# Reshaping a minibinder for a Flavobacteriales DUF2541 protein

The starting design is an 81-residue minibinder that lays one strand and one helix against a DUF2541 family protein from a Flavobacteriales bacterium.

Target sequence: MKRQLLLSIVAFSLTMAKAQTMFHVSNVTITEKGETRKGTDVSAEVKGSEGDDRLVMFDQDGLRVKAQVRIRTHDSNRSSVKESAVYATFEIRLKVDGEDDRRTIQKVFYGEQERKTHISEKFTIKKGINVRVITVEFDGRLD

Starting binder: QSLEELLEKFDYEKFKNKGEGKVESDSYILKANKKENELELYDKKGNLLMKGELDSNSEDIKESIEDFLEEYKEFREEWDD

The two are predicted to dock like this:
């Protein structure tokens, strides 16, 4: 009893000591020529500044949309900011018809308030004379 | 380099007075708009490369632009793994 309880407390403490920052994508829509298709809710751990986490939000009919997210907290170059600020940088990458386009977006969150954002980005894909205009929208939340 | 040129050429006084700014280098176009709380980076073909928010806690637009351009540079370097 006592030894098992002690092990449980230690194990619980170890798991609680490893906090993770999660990014949640929801309400994904892809709109082209007035038609809207729904994508996938997806979440991933954000590992600091490396930007290695990849969120596949849509992968249908030869169109793939994914995001890469990194965060950076209070930079020493921002000495005028006393409150915790979180800089979230998103790279949205869209592949279709053998073409590849991308968009980088930076959002700034202050304090301990809920860190939510809405992303809406239009991509114009040109392959020869063919032009596709694809709008990617989603809601993002950092925990 | 071409991103550093943007930081040096940006008309900070015009932005302070009018809330808008635009500057070009040989490779990029940078736009800032205080009303829209927005920074935008374009290539010379007019493609939007990056959007960002102004740091509302900073009185110094130069610091915001510097951080914005540094983020773009860092992401570009990591981007094609």
């Amino acid at each position: 009893m006592k030894r098992q309880l002690l092990l449980s407390i230690v194990a619980f403490s170890l798991t609680m000591a490893k906090a993770q920052t999660m990014f949640h994508v929801s309400n994904v829509t892809i709109t082209e020529k007035g038609e809207t298709r729904k994508g996938t809710d997806v979440s991933a751990e954000v590992k600091g500044s490396e930007g290695d986490d990849r969120l596949v939000m849509f992968d249908q009919d030869g169109l793939r949309v994914k995001a890469q997210v990194r965060i950076r907290t209070h930079d020493s170059n921002r000495s005028s900011v006393k409150e915790s600020a979180v800089y979230a940088t998103f790279e949205i990458r869209l592949k279709v018809d053998g073409e590849d386009d991308r968009r980088t977006i930076q959002k700034v969150f202050y304090g301990e308030q809920e860190r939510k954002t809405h992303i809406s980005e239009k991509f114009t894909i040109k392959k020869g004379i063919n032009v596709r205009v694809i709008t990617v929208e989603f809601d993002g939340r950092l925990d | 380099q071409s991103l550093e040129e943007l930081l040096e050429k940006f008309d900070y006084e015009k932005f302070k007075n009018k809330g808008e700014g635009k500057v070009e280098s040989d490779s990029y176009i940078l736009k800032a708009n205080k009303k829209e709380n927005e920074l935008e980076l374009y290539d010379k073909k007019g493609n939007l490369l990056m959007k960002g928010e102004l740091d509302s806690n900073s009185e110094d637009i130069k610091e915001s632009i510097e951080d914005f351009l540094e983020e773009y540079k860092e992401f570009r370097e990591e981007w094609d793994d």

The binder's fourth strand pairs with a target strand, with Leu49 and Lys51 making backbone hydrogen bonds to target Thr104 and Gln106. The following loop reaches target Tyr87 and Tyr110, and the third helix sets acidic side chains against target Arg70, Arg72 and Arg78.

Nothing here is measured: all structures and effects on binding are a model's predictions. Each mutant is compared with the parent sequence, meaning the best design so far.

## p.Ser58Arg

Binder Ser58 sits in a loop with no lasting target contact. What does arginine do here?

Predicted affinity increases, and this mutant becomes the parent sequence. Arg58 hydrogen-bonds to target His74 and Tyr87. Its reach probably outweighs both the like charge of nearby target Arg78 and the contacts that binder Asp55 and Glu63 lose with that residue.

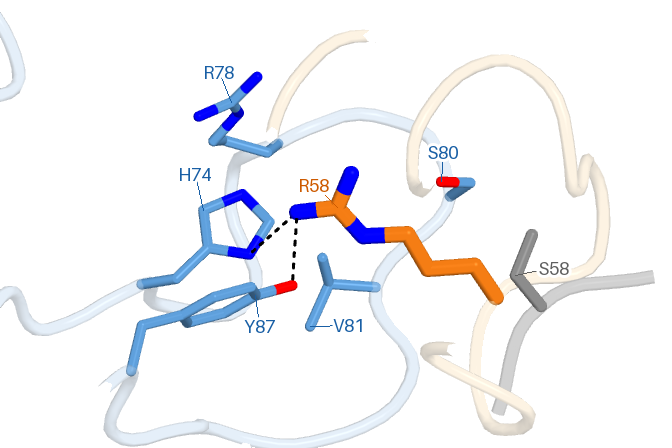
p.Ser58Arg near target His74, Arg78 and Tyr87, with the old side chain gray, the new one orange and target residues blue. Only one of the repeated predictions is pictured each time, with dashes for its possible hydrogen bonds; the description keeps to bonds found in a majority of the models.

## p.Lys51Tyr

Besides pairing with the target strand, binder Lys51 lies against target Glu121 and forms a salt bridge with it. How does tyrosine compare?

The mutant ranks far lower and is dropped. It cannot be placed reliably on the target, so its contacts are unknown. Losing the charge pair, or fitting a rigid ring beside the paired strands, may be responsible.

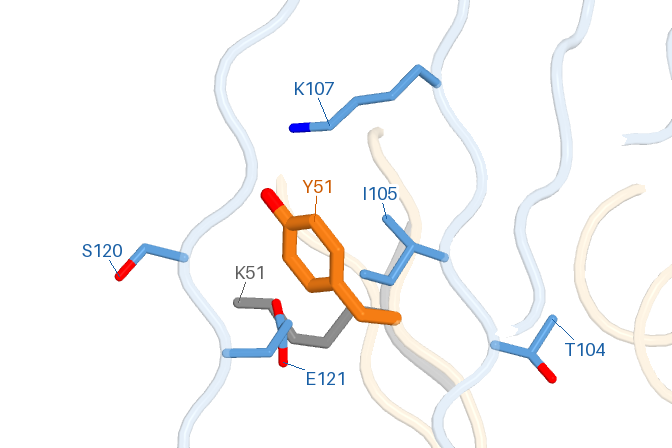
p.Lys51Tyr laid onto the earlier design's pose, near target Thr104, Lys107 and Glu121.

## p.Lys73Gln

Binder Lys73, on the third helix, has no consistent target partner. What follows from removing its charge?

The swap is predicted to be harmless but brings no gain, so lysine stays. Gln73 finds no partner either, suggesting that this position contributes little.

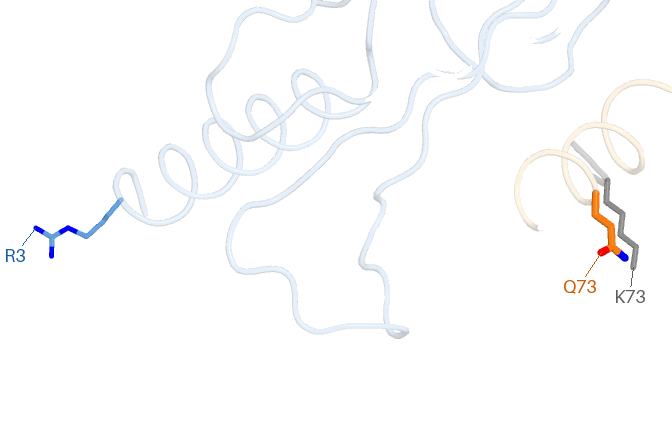
p.Lys73Gln with target Arg3.

## p.Phe75Tyr

On the same helix, binder Phe75 rests against target Arg70 and Thr89. What does adding a hydroxyl do?

The calculation disfavors it, and the parent sequence stands. Tyr75 hydrogen-bonds to target Glu91 and Thr104, but binder Ser56 and Arg58 lose bonds to target Tyr110 and His74, and binder Trp79 leaves target Gly51. Accommodating the larger side chain may shift the binder at its neighbors' expense.

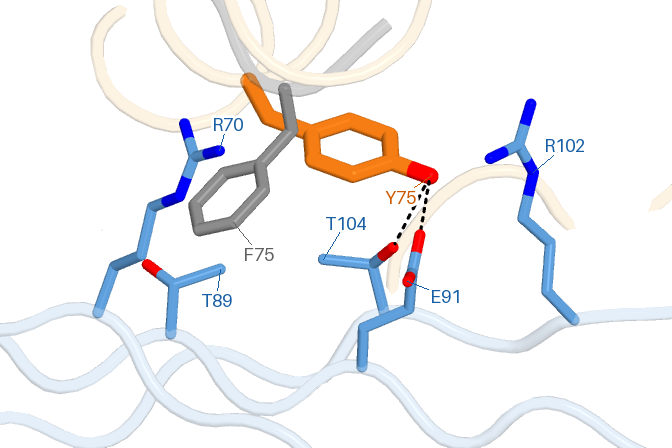
p.Phe75Tyr among target Arg70, Thr89, Glu91 and Thr104.

## p.Leu49Gln

Binder Leu49 makes a backbone hydrogen bond to target Thr104. How does a polar side chain fare on this strand?

The ranking is essentially unchanged, and leucine is retained. Gln49 makes the same bond, as expected of a contact that uses only main-chain atoms.

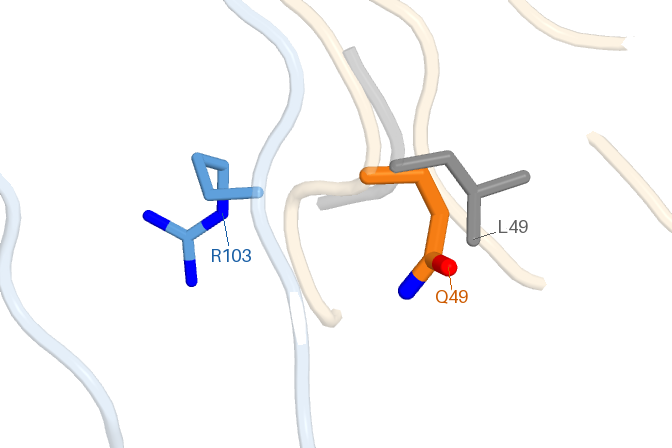
p.Leu49Gln beside target Arg103.

## p.Glu70Gln

Binder Glu70 lies on the third helix without a stable target contact. What happens when it becomes an amide?

Predicted affinity holds level, and the swap is not kept. Gln70 is equally unengaged, so the charge apparently matters little.

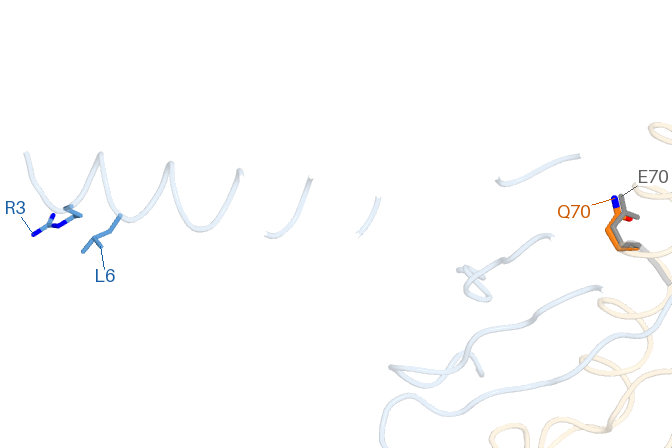
p.Glu70Gln with target Arg3 and Leu6.

## p.Gly52Gln

Binder Gly52, in the pairing strand, only grazes target Gln106. What is the effect of giving it a side chain?

Predicted affinity decreases sharply, so glycine stays. The model finds no trustworthy arrangement for the complex. One plausible reading is that the strands approach too closely here to admit glutamine; another is that the binder's fold needs glycine.

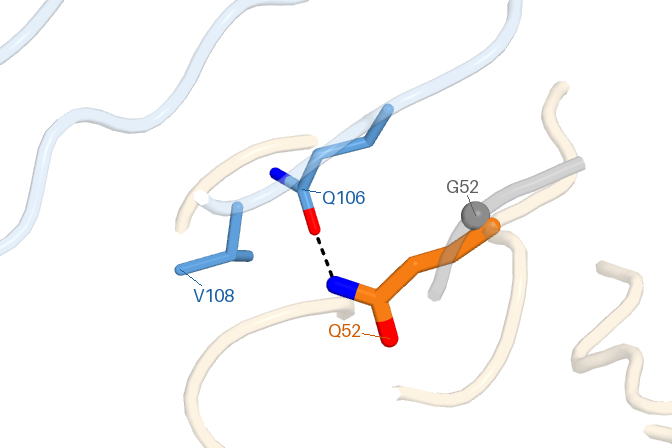
p.Gly52Gln near target Gln106 and Val108.

## p.Glu70Asp

Binder Glu70 still lacks a regular target partner. How does a shorter acid perform?

The mutant ranks about level with the parent sequence and is set aside. Asp70 does form a salt bridge with target Arg78, but an exposed ion pair may barely repay the water it displaces.

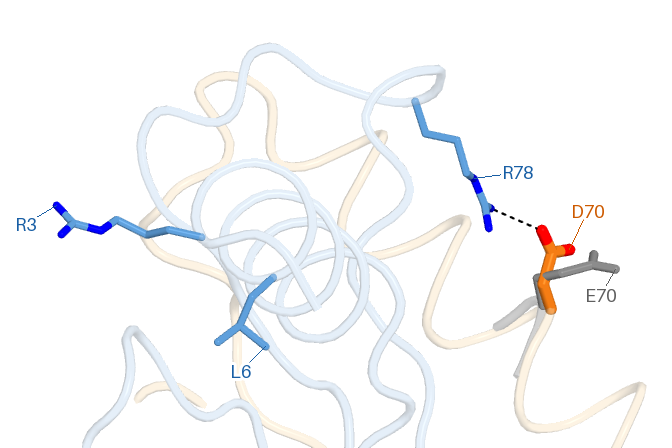
p.Glu70Asp with target Arg3, Leu6 and Arg78.

## p.Phe75Ala

Binder Phe75 leans its ring on target Arg70 and Thr89. What comes of cutting it back to a methyl group?

The calculation strongly favors this mutant, which becomes the parent sequence. Ala75 merely brushes target Arg70 and Thr104. However, binder Trp79 now settles against target Thr89 and bonds through its backbone to target Arg93, while binder Glu78 bonds to the backbone of target Ser49. Removing the ring probably lets the end of the helix seat better.

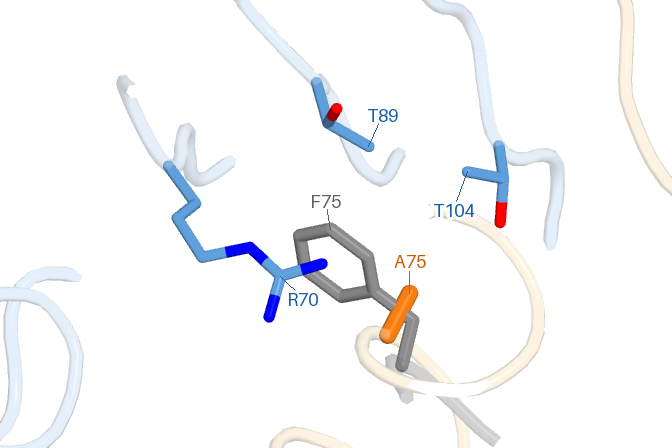
p.Phe75Ala facing target Arg70, Thr89 and Thr104.

## p.Asp67Ile

In the current parent sequence, binder Asp67 on the third helix touches target Tyr87 and hydrogen-bonds to it. How does a branched hydrocarbon compare?

This swap is predicted to be helpful and is carried forward. Ile67 nestles against target His74 and Tyr87, although binder Glu78 loses its bond to target Ser49. These rings likely suit a nonpolar neighbor better than a carboxylate, which is costly to shield from water.

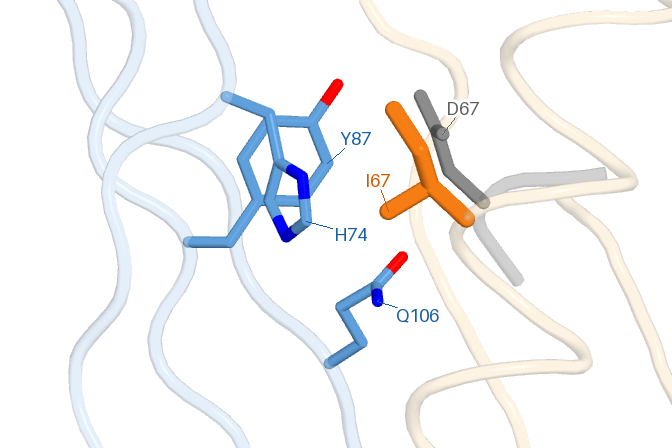
p.Asp67Ile near target His74, Tyr87 and Gln106.

## p.Asp80Gly

In the binder's tail, Asp80 forms a salt bridge with target Arg102. What happens without its side chain?

The calculation is indifferent, so aspartate remains. Gly80 makes a backbone hydrogen bond to target Arg93, and binder Arg76 gains a bond to target Thr104. Either these compensate or the salt bridge is worth little.

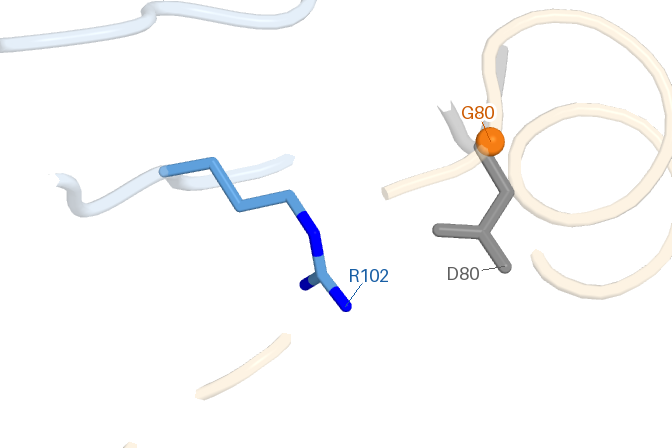
p.Asp80Gly beside target Arg102.

## p.Leu49Phe

Binder Leu49 meets target Thr104 backbone to backbone. Does an aromatic side chain change matters?

The mutant ranks neither higher nor lower and is not adopted. Phe49 preserves the bond and adds no contact. As with glutamine, the side chain seems incidental.

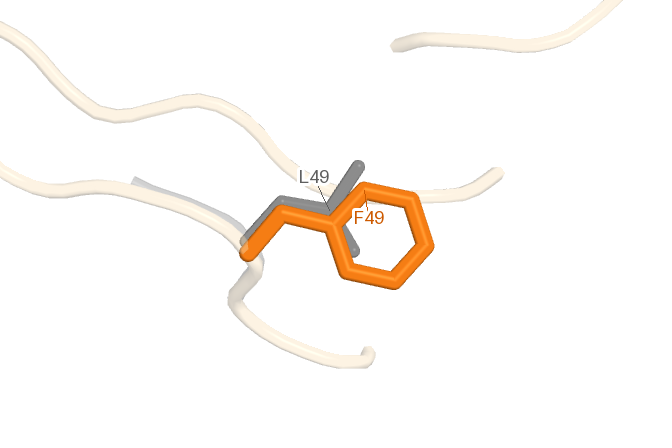
p.Leu49Phe, with no target residue close enough to be drawn.

## p.Ala75Met

Binder Ala75 only skims target Arg70, Glu91 and Thr104. What does a long, flexible side chain do in this space?

It is predicted to be harmful, and alanine stays. Met75 presses against target Thr89, Glu91 and Thr104, while binder Trp79 loses its hold on Thr89. Together with phenylalanine and tyrosine, this suggests that bulk here obstructs better contacts by other binder residues.

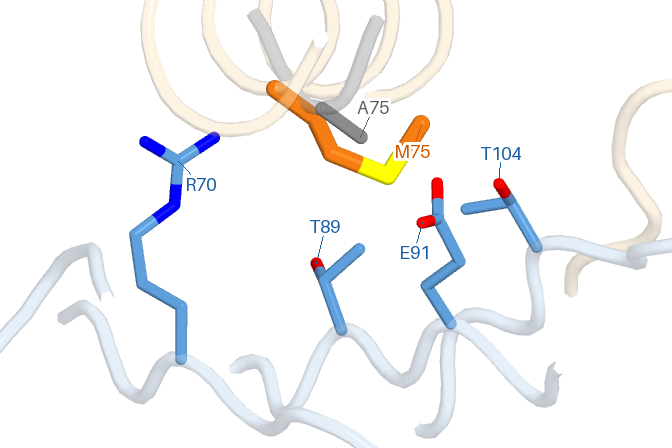
p.Ala75Met among target Arg70, Thr89, Glu91 and Thr104.

## p.Asn57Glu

Binder Asn57 lies against target Tyr110 from the loop after the pairing strand. How does glutamate fare?

Predicted affinity scarcely moves, leaving the parent sequence in place. Glu57 holds no lasting contact, but binder Asp55 now rests on target Tyr110, possibly making up the difference.

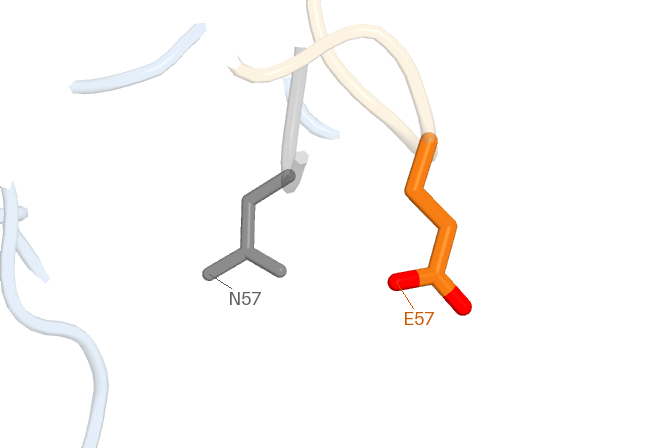
p.Asn57Glu, with the old binder laid onto the new pose and no target residue close enough to be drawn.

## p.Asp80Arg

Binder Asp80 pairs with target Arg102. What follows from reversing its charge?

The swap is predicted to be neutral and is left out. Arg80 makes only glancing contact with target Arg93 and Arg102, while binder Trp79 gains a backbone bond to Arg102. The tail can probably adjust to avoid repulsion.

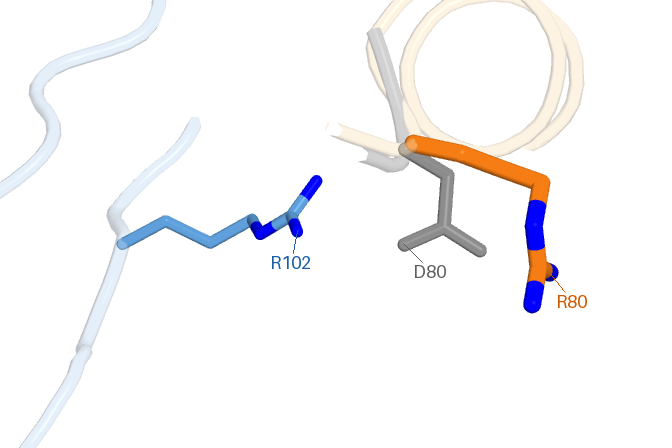
p.Asp80Arg beside target Arg102.

## p.Asp55Arg

Binder loop residue Asp55 hydrogen-bonds to target Tyr87 and Tyr110 and lies against Tyr87. What does arginine make of this spot?

The mutant ranks much the same, so aspartate is kept. Arg55 bonds to the target backbone at His74 and Glu83 and rests on target Tyr110. Meanwhile binder Asn57 leaves Tyr110 and Arg58 loses its bond to Tyr87, so gains and losses appear to cancel.

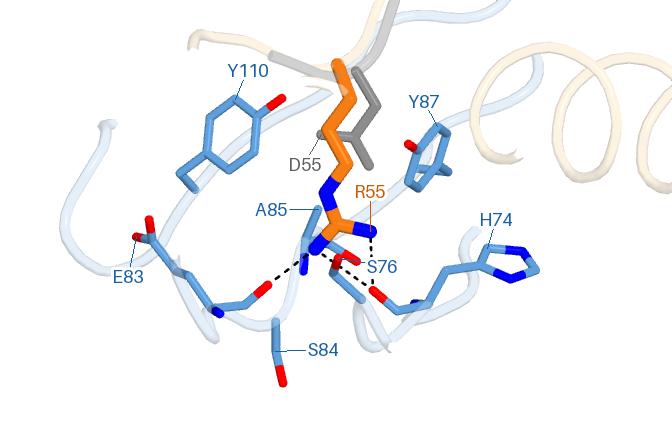
p.Asp55Arg among target His74, Glu83, Tyr87 and Tyr110.

## The resulting design

The best design is p.Ser58Arg/p.Asp67Ile/p.Phe75Ala. It ranks far higher than the start, and its interface is predicted with confidence.

Final binder: QSLEELLEKFDYEKFKNKGEGKVESDSYILKANKKENELELYDKKGNLLMKGELDSNREDIKESIEIFLEEYKEAREEWDD

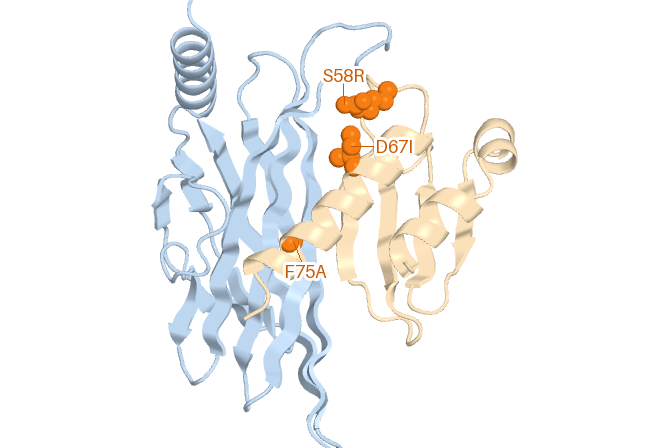
The whole final complex, with the target pale blue, the binder pale orange and side chains that differ from the start as orange spheres.

## What this target wants

The predictions favor a binder strand paired with target Thr104 and Gln106, with Lys51 and Glu53 forming salt bridges to target Glu121 and Lys107. They strongly disfavor tyrosine at binder position 51 and glutamine in place of Gly52.

Around target His74 and Tyr87, they favor a long hydrogen-bond donor at binder position 58 and a nonpolar side chain at 67. Binder position 75 does best small, apparently leaving Trp79 room against target Thr89, so phenylalanine, tyrosine and methionine are choices to avoid there. Binder Glu71, Glu74 and Glu78 complement target Arg70 and Arg72 in the model, though no swap tests them.

Binder positions 49, 55, 57, 70, 73 and 80 tolerate the swaps tried without predicted gain. An added contact is not enough on this surface: the calculation favors side chains that fit without displacing their neighbors' best interactions.